# Replacements in a minibinder against a histidine phosphatase family protein

The target was a histidine phosphatase family protein from Alphaproteobacteria.

Target sequence: MGATIHLVRHGTHDLVAKTLCGRREGVGLGEAGRSEARAVAKRLAGASLTAVYSSPLERTQETAAIIGEACALPVIVEDALIEIDFGAWAGLTFSELDQDPSWREWNADRGRAAVPGGESMAHAQLRVATWLRTIGQRHAGESVAAVSHGDVIKSGVAHILGLPLHFYDRFDIAPGSITTLHIGGEGMKVSALNEVAHE

Starting binder sequence: SRYYFYFDRDDLGNPEFRAGLRALARAIARRDRRGIDRAIRRLAREDPRAEYRARGAALALLKDERKNRRYVRALERIVELYR

Here is the predicted structure of the unmutated complex.
């Protein structure tokens, strides 16, 4: 008997297309993002959740709060779900990053390249995979939601599928999407990937 | 909207915070408004964010028996999981 885990990418924020926010403070959801979070909450209201987890960042906590309100559940903040540490890249525009050879190398080979002064995607994968195993044991026979970030969710999915991180771009995780995992003693499974709900 | 109740691993690793959560769960289950206020002040001594985060949620739960029971069970479960 295993746990069902709904990984949710936080909703859209106003800077999503312009700036790599990373772990910077003060980045909350925009109105589109709050609408996405309400759609997720409506979809998960019928899922019999027993817990809601969130990354410590404002945008993920805001998304999780909307889910928790709909489900009458408190939110537990988990550091393992936090965004990749983008080091000095955090706060730069994508136009600026596109001119940085290290940024190109990062996106060409996330299995080997690391963020200068930051975190590798492999390190993020290790903390997420470890956390997923803990949740599988903790919530056996239960369903939970966990709100995190696109690349962090991708690292977890890649772990379960045996997909090298070099191929992270072979699938999408949209803002406000739900990716459903089953984590049990016999192994791990992706039951649904990148589900987008509507209000 | 931002007044939904959050706690992190540092809170849950703190025995005084967990005791506050147990007190809060009991007060919600009993619909004891003064007990809720006392439990929130107790939690706020350990983590000041609890003052504004927990109050709105706890008061809303007084009106809905199904949500009340669910939330109380969730709090009790969380305290057990992080002991």
């Amino acid at each position: 008997m295993g746990a069902t885990i709904h990984l949710v990418r936080h909703g859209t924020h106003d800077l999503v297309a312009k700036t790599l926010c990373g772990r910077r403070e003060g980045v909350g959801l925009g109105e589109a993002g709050r609408s996405e979070a309400r759609a997720v909450a409506k979809r998960l209201a019928g899922a019999s959740l027993t817990a809601v987890y969130s990354s410590p960042l404002e945008r993920t906590q805001e998304t999780a709060a909307i889910i928790g309100e709909a489900c009458a559940l408190p939110v537990i903040v988990e550091d393992a779900l936090i965004e990749i540490d983008f080091g000095a890249w955090a706060g730069l525009t994508f136009s600026e990053l596109d001119q940085d050879p290290s940024w190109r190398e990062w996106n060409a080979d996330r299995g080997r390249a690391a963020v200068p002064g930051g975190e590798s995607m492999a390190h993020a994968q290790l903390r997420v995979a470890t956390w997923l195993r803990t949740i599988g044991q903790r919530h056996a026979g239960e369903s939970v939601a966990a709100v995190s970030h696109g690349d962090v969710i991708k690292s977890g999915v890649a772990h379960i599928l045996g997909l090298p991180l070099h191929f992270y771009d072979r699938f999408d995780i949209a803002p406000g999407s739900i990716t459903t995992l089953h984590i049990g003693g016999e192994g791990m499974k992706v039951s649904a990937l990148n589900e987008v709900a509507h209000e | 909207s931002r007044y939904y109740f959050y706690f992190d691993r540092d809170d849950l690793g703190n025995p005084e915070f967990r005791a506050g959560l147990r007190a809060l769960a009991r007060a919600i289950a009993r619909r004891d408004r003064r007990g809720i206020d006392r439990a929130i002040r107790r939690l706020a001594r350990e983590d000041p964010r609890a003052e504004y985060r927990a109050r709105g949620a706890a008061l809303a739960l007084l009106k809905d028996e199904r949500k009340n029971r669910r939330y109380v069970r969730a709090l009790e479960r969380i305290v057990e999981l992080y002991r």

All structures and binding changes here were predicted by computer, and none was measured.

Variant 1. Arg70→Trp replaced an arginine in the binder's last helix that hydrogen-bonded to the backbone of target Cys71. The replacement was predicted to compromise affinity, so the starting design remained the baseline. The variant could not be placed reliably on the target, perhaps because a rigid ring could not reproduce the long arginine's bond.

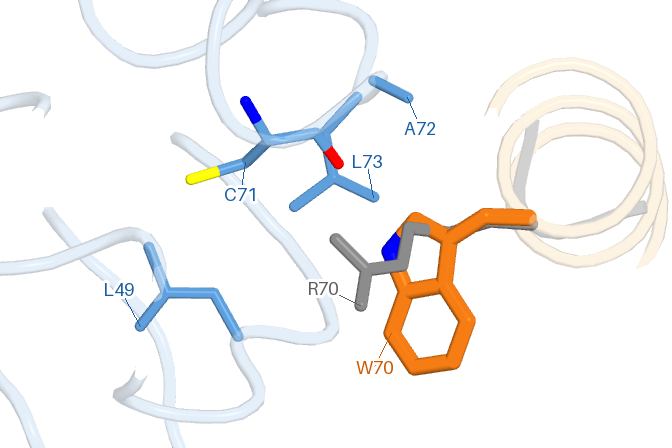
Arg70→Trp near target Cys71, Ala72 and Leu73, with the old side chain gray, the new one orange and target residues blue. In every panel, a dashed line is a polar contact in that particular model; the text follows the consensus of the predictions, so the two can differ.

Variant 2. Phe5→Asp + Arg77→Asp changed a strand residue whose backbone paired with target Val75, and a helix residue that salt-bridged target Glu142 and bonded to the backbone of target Arg138. This variant was expected to bind far more weakly than the baseline. No dependable binding position emerged. Aspartate could have repelled Glu142 or unsettled the strand, but the effects were not separated.

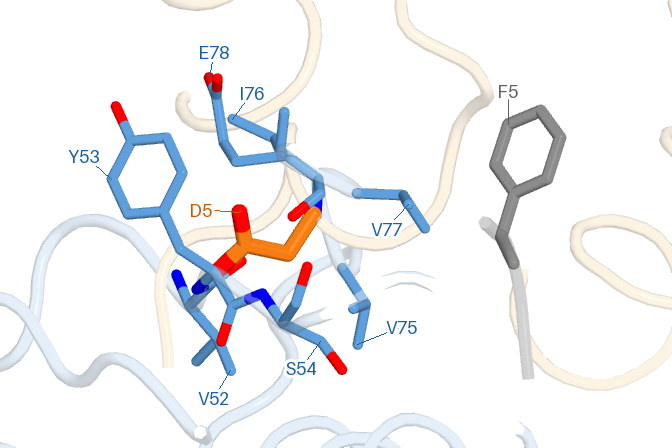
Phe5→Asp, laid onto the baseline's pose, near target Val75, Ile76 and Val77.

Variant 3. Arg70→Tyr + Leu81→Val altered two residues of the last helix, which met the target's Cys71 backbone and Arg138, respectively. Following these replacements, the binder was predicted to hold far less tightly. Its placement was uncertain, though losing a hydrogen bond while shortening a packing side chain may have loosened the helix's grip.

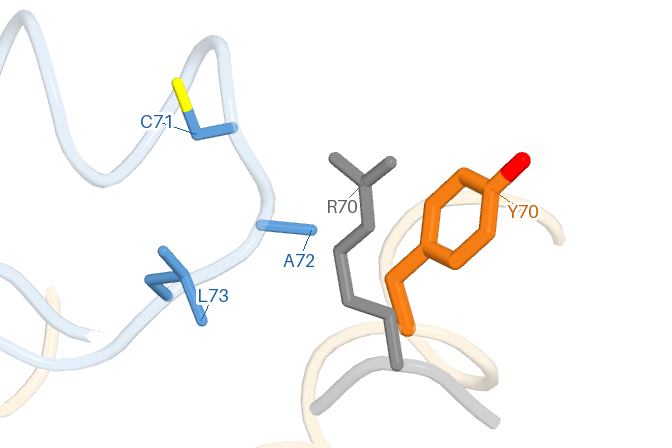
Arg70→Tyr beside target Cys71, Ala72 and Leu73.

Variant 4. Arg2→Ala trimmed a residue in the binder's opening loop that only grazed target Glu62. The modelled interaction was essentially undisturbed, and the baseline stayed. Alanine made no lasting contact, suggesting that the arginine had contributed little despite the opposite charge nearby.

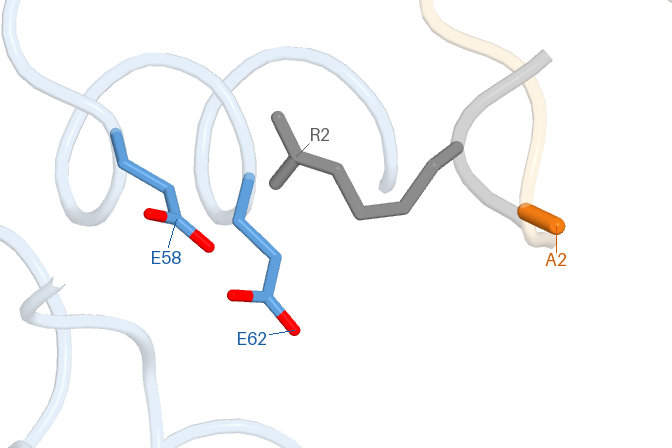
Arg2→Ala near target Glu58 and Glu62.

Variant 5. Phe5→Trp enlarged the strand residue paired with target Val75. Introduced into the baseline, it produced no net change in predicted binding and was not kept. Tryptophan preserved the backbone pairing and leaned on target Pro74, while binder Leu75 lost touch with that proline. The two changes may have cancelled out.

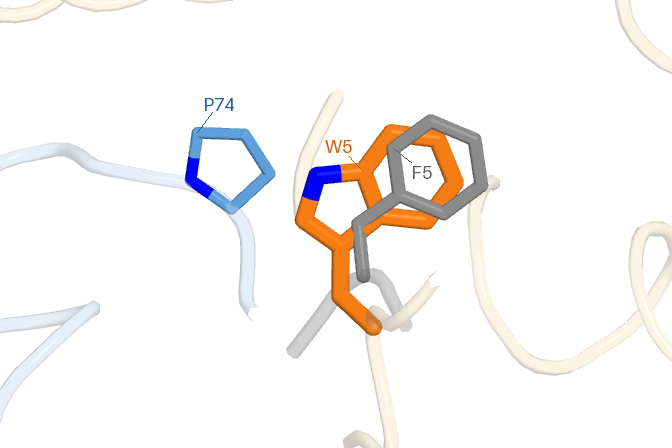
Phe5→Trp beside target Pro74.

Variant 6. Phe7→Ile changed a strand residue that rested on target Pro74 and formed backbone hydrogen bonds with target Val75 and Val77. The replacement greatly boosted predicted affinity and became the baseline. Isoleucine kept those contacts. Binder Phe5 now reached Pro74, and binder Arg9 gained a backbone bond to Val77 and packing against target Glu78, although binder Asp8, Ala74 and Leu75 lost contacts. Isoleucine branches at its beta carbon, which favors strand geometry, and this probably helped extend the pairing between the chains.

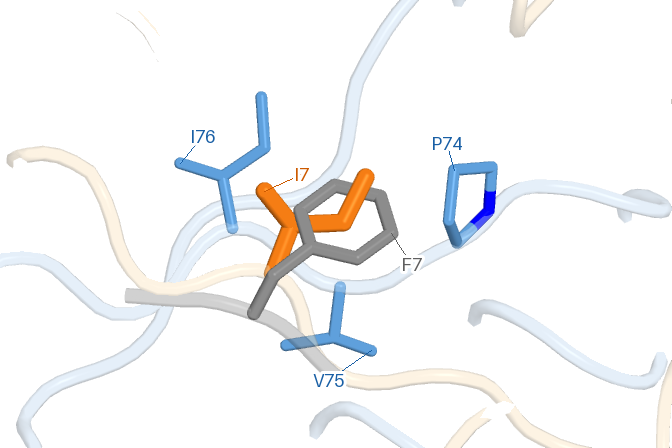
Phe7→Ile with target Pro74, Val75 and Ile76.

Variant 7. Ile7→Met + Arg77→His replaced the strand isoleucine lying against target Pro74 and the arginine salt-bridged to target Glu142. The variant was expected to bind more weakly than the baseline. Methionine retained the local contacts, but binder Arg9 lost its backbone bond to target Val77, and histidine offered Glu142 only a hydrogen bond. Shorter strand pairing, weaker charge attraction or both could have been responsible.

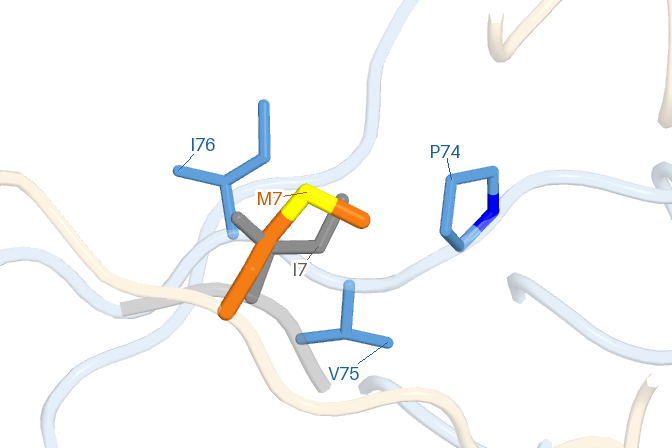
Ile7→Met with target Pro74, Val75 and Ile76.

Variant 8. Lys67→His + Tyr71→Ile changed two residues in the last helix. The lysine bonded to the target's Glu69 backbone and touched its Ala72, while the tyrosine covered the target loop of Ala72, Leu73 and Pro74. Afterward, the binder was predicted to hold about as tightly as the baseline, which stayed. Both new residues kept these contacts, and binder Tyr6 reached target Ala65. The two positions apparently tolerated different shapes.

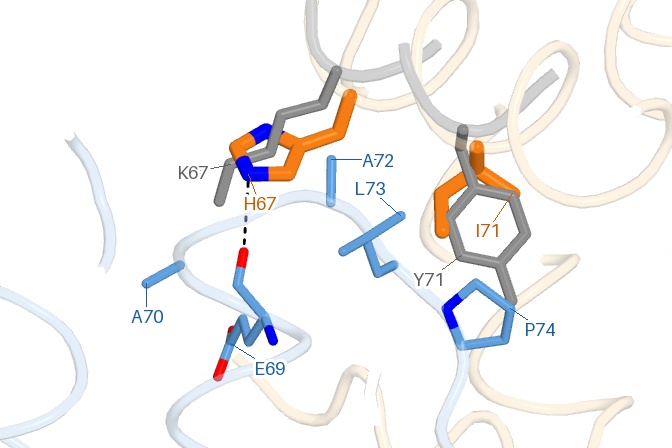
Lys67→His + Tyr71→Ile near target Glu69, Ala72, Leu73 and Pro74.

Variant 9. Tyr6→Trp + Ile7→Met altered strand neighbors. The tyrosine touched target Gln61, Val75 and Val77, and the isoleucine sat on target Pro74. Together the replacements undermined the modelled interaction. Tryptophan kept the valine contacts but lost Gln61, and binder Tyr82 lost its hydrogen bond to target Tyr53. Binder Arg9 again lost its backbone bond to Val77, hinting that methionine shortened the pairing.

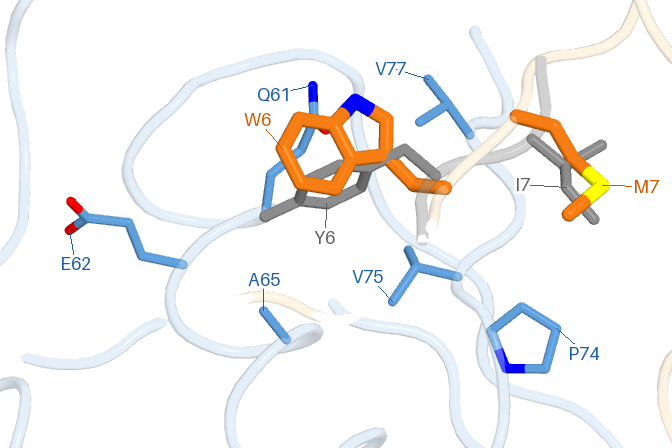
Tyr6→Trp + Ile7→Met near target Gln61, Pro74, Val75 and Val77.

Variant 10. Leu12→Glu + Ile78→Val changed residues in the first and last helices that both touched target Ile76, with the isoleucine also meeting target Pro74. The pair produced a large loss in predicted binding. No trustworthy arrangement of the complex was found. Adding charge and removing bulk around a hydrophobic patch plausibly spoiled its packing.

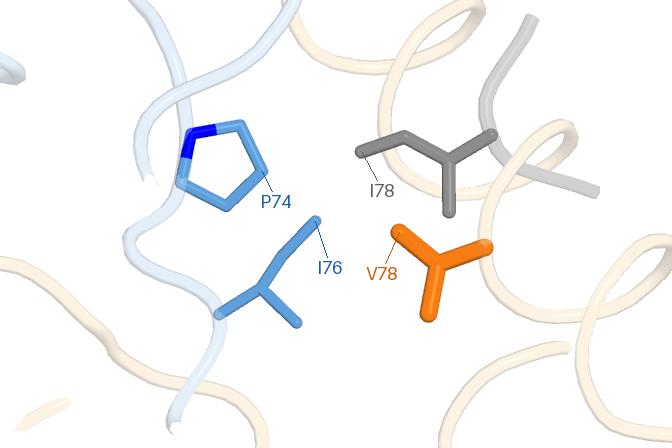
Ile78→Val beside target Pro74 and Ile76.

Variant 11. Tyr4→Phe + Leu12→Met replaced a loop residue touching target Ala65 and the leucine against target Ile76. The replacements severely compromised predicted affinity. Phenylalanine added contacts with target Gly68, Glu69 and Leu73, but methionine made no stable contact, and binder Phe5 slipped off target Pro74. The wider loop contact seemingly could not make up for the lost packing.

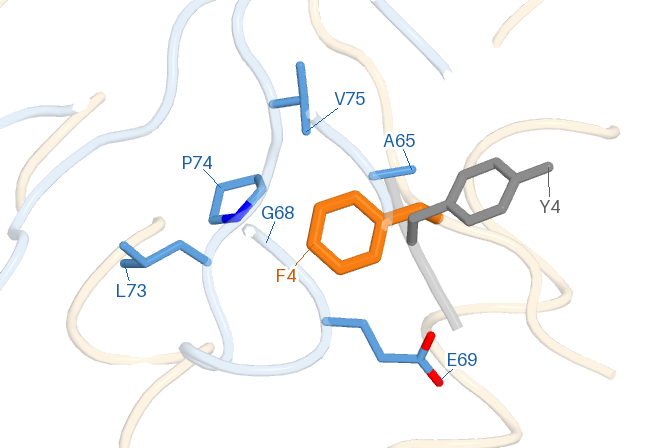
Tyr4→Phe among target Ala65, Gly68, Glu69 and Leu73.

Variant 12. Asp32→Ser + Tyr71→Phe changed a loop residue with no persistent target contact and the tyrosine covering target Ala72, Leu73 and Pro74. This variant was expected to bind more tightly, and both replacements entered the baseline. The contacts were unchanged and did not explain the gain. Dropping a hydroxyl may have suited the nonpolar target loop, although serine could have helped indirectly.

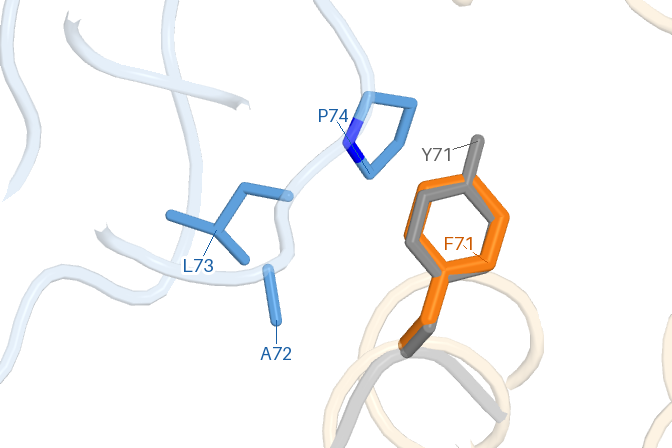
Tyr71→Phe against target Ala72, Leu73 and Pro74.

Variant 13. Tyr3→Phe + Leu12→Met altered a loop residue without a regular target partner and the leucine on target Ile76. With these replacements, the binder was predicted to hold less tightly. Neither new side chain engaged the target steadily, although binder Arg9 picked up Ile76. As in variant 11, losing the leucine's packing was a likely cause.

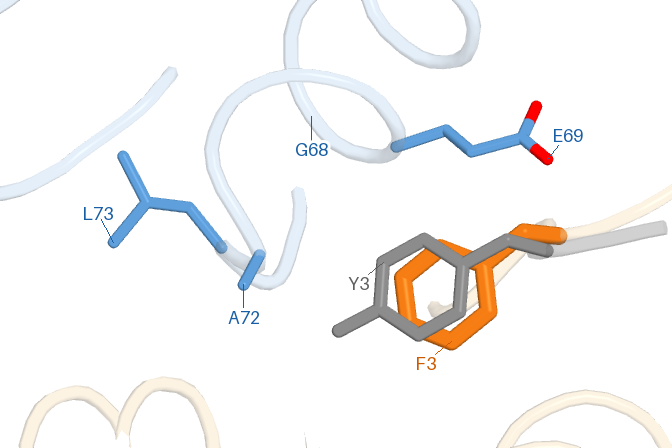
Tyr3→Phe near target Gly68, Glu69, Ala72 and Leu73.

Variant 14. Ile7→Leu moved the branch point of the strand side chain resting on target Pro74. The computed interaction was badly undermined. Leucine kept the local contacts, and binder Arg77 gained a bond to the target's Arg138 backbone. However, binder Arg9 lost its backbone bond to target Val77, and binder Leu12 left target Ile76. Since leucine and isoleucine are equal in size, this pointed to beta branching as the useful feature.

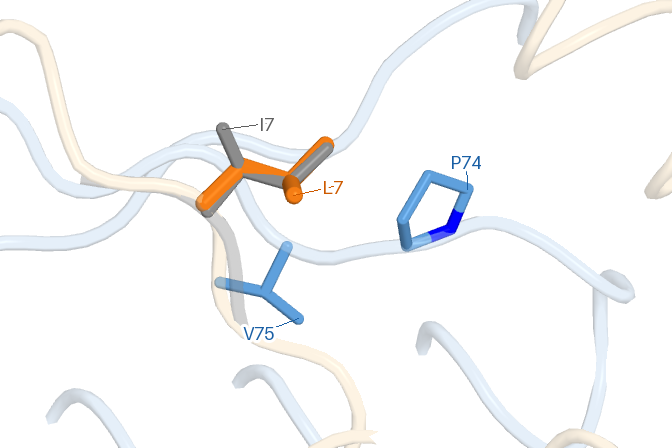
Ile7→Leu beside target Pro74 and Val75.

Variant 15. Tyr3→Arg + Tyr6→Val replaced the unengaged loop tyrosine and the strand tyrosine that touched target Gln61, Ala65, Val75 and Val77. The pair produced no appreciable change in predicted binding and was not kept. Arginine found no stable partner, and valine only brushed the target. Either the ring's contacts mattered little, or valine's preference for strands offset their loss.

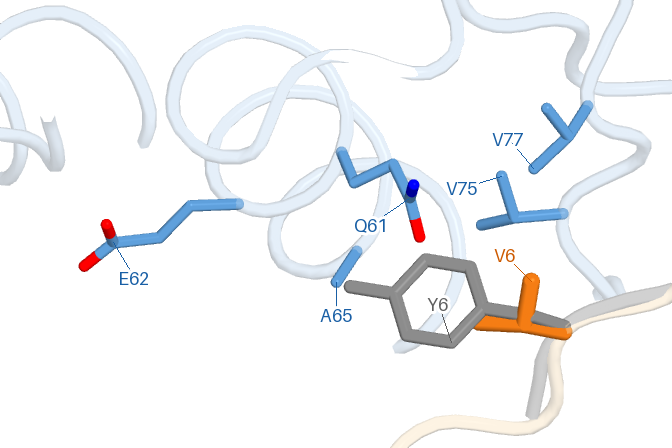
Tyr6→Val near target Gln61, Ala65, Val75 and Val77.

Variant 16. Tyr3→Ile changed only the loop tyrosine that had no lasting target contact. The replacement left predicted affinity about level, and the baseline stood. Isoleucine merely skimmed target Glu69, consistent with a position at the fringe of the interface.

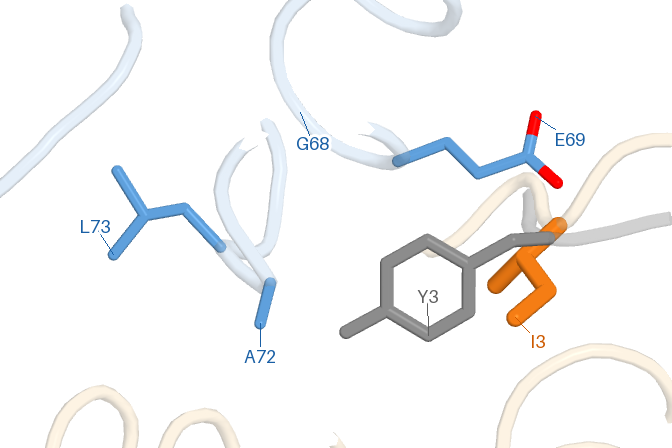
Tyr3→Ile near target Gly68, Glu69, Ala72 and Leu73.

Variant 17. Tyr4→Ala + Phe5→Met removed two aromatic rings, which touched target Ala65 and Pro74, respectively. The variant was expected to bind more tightly and became the baseline. Alanine still met Ala65, and methionine kept both Pro74 and the backbone pairing with target Val75, while binder Tyr6 lost its hydrogen bond to target Gln61. These contacts did not explain the improvement, and neither replacement could be credited alone.

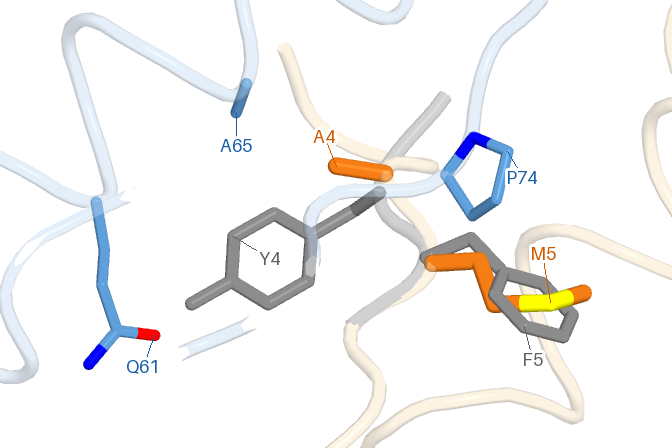
Tyr4→Ala + Phe5→Met near target Gln61, Ala65 and Pro74.

Variant 17 was the best design overall, with far better predicted binding than the start. It carried Tyr4→Ala + Phe5→Met + Phe7→Ile + Asp32→Ser + Tyr71→Phe.

Final binder sequence: SRYAMYIDRDDLGNPEFRAGLRALARAIARRSRRGIDRAIRRLAREDPRAEYRARGAALALLKDERKNRRFVRALERIVELYR

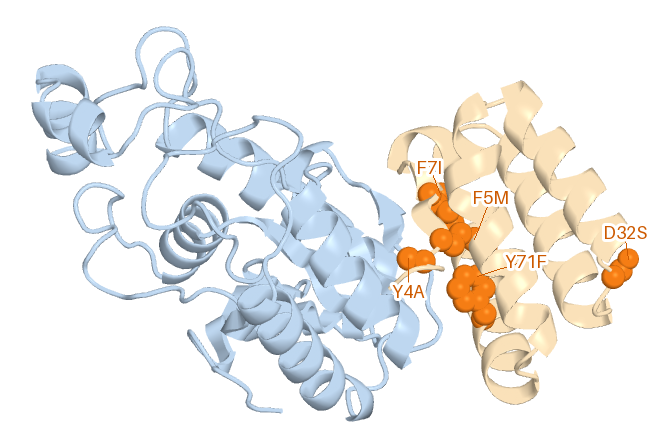
The final complex, with the target pale blue, the binder pale orange and side chains that differ from the start as orange spheres.

The predictions favored a binder whose backbone paired with target Val75 and Val77 through binder positions 5, 7 and 9. The clearest preference was for beta-branched isoleucine at position 7, well ahead of phenylalanine or leucine. Nonpolar side chains surrounded this pairing: binder Met5, Phe71 and Ile78 met target Pro74, while binder Leu12 and Ile78 covered target Ile76. At the polar edges, binder Arg9 and Arg77 formed salt bridges with target Glu78 and Glu142, and binder Leu81 and Tyr82 lay against target Arg138. Binder positions 2 and 3 appeared permissive, and position 4 needed no large ring.

The predictions argued against aromatic replacements for binder Arg70. They also disfavored methionine at 7, methionine or glutamate at 12, aspartate at 5, giving up Arg77, and valine at 78 or 81, although each of these was seen only alongside another replacement. Overall, they favored preserving the strand pairing and its hydrophobic surroundings over adding bulk or peripheral contacts.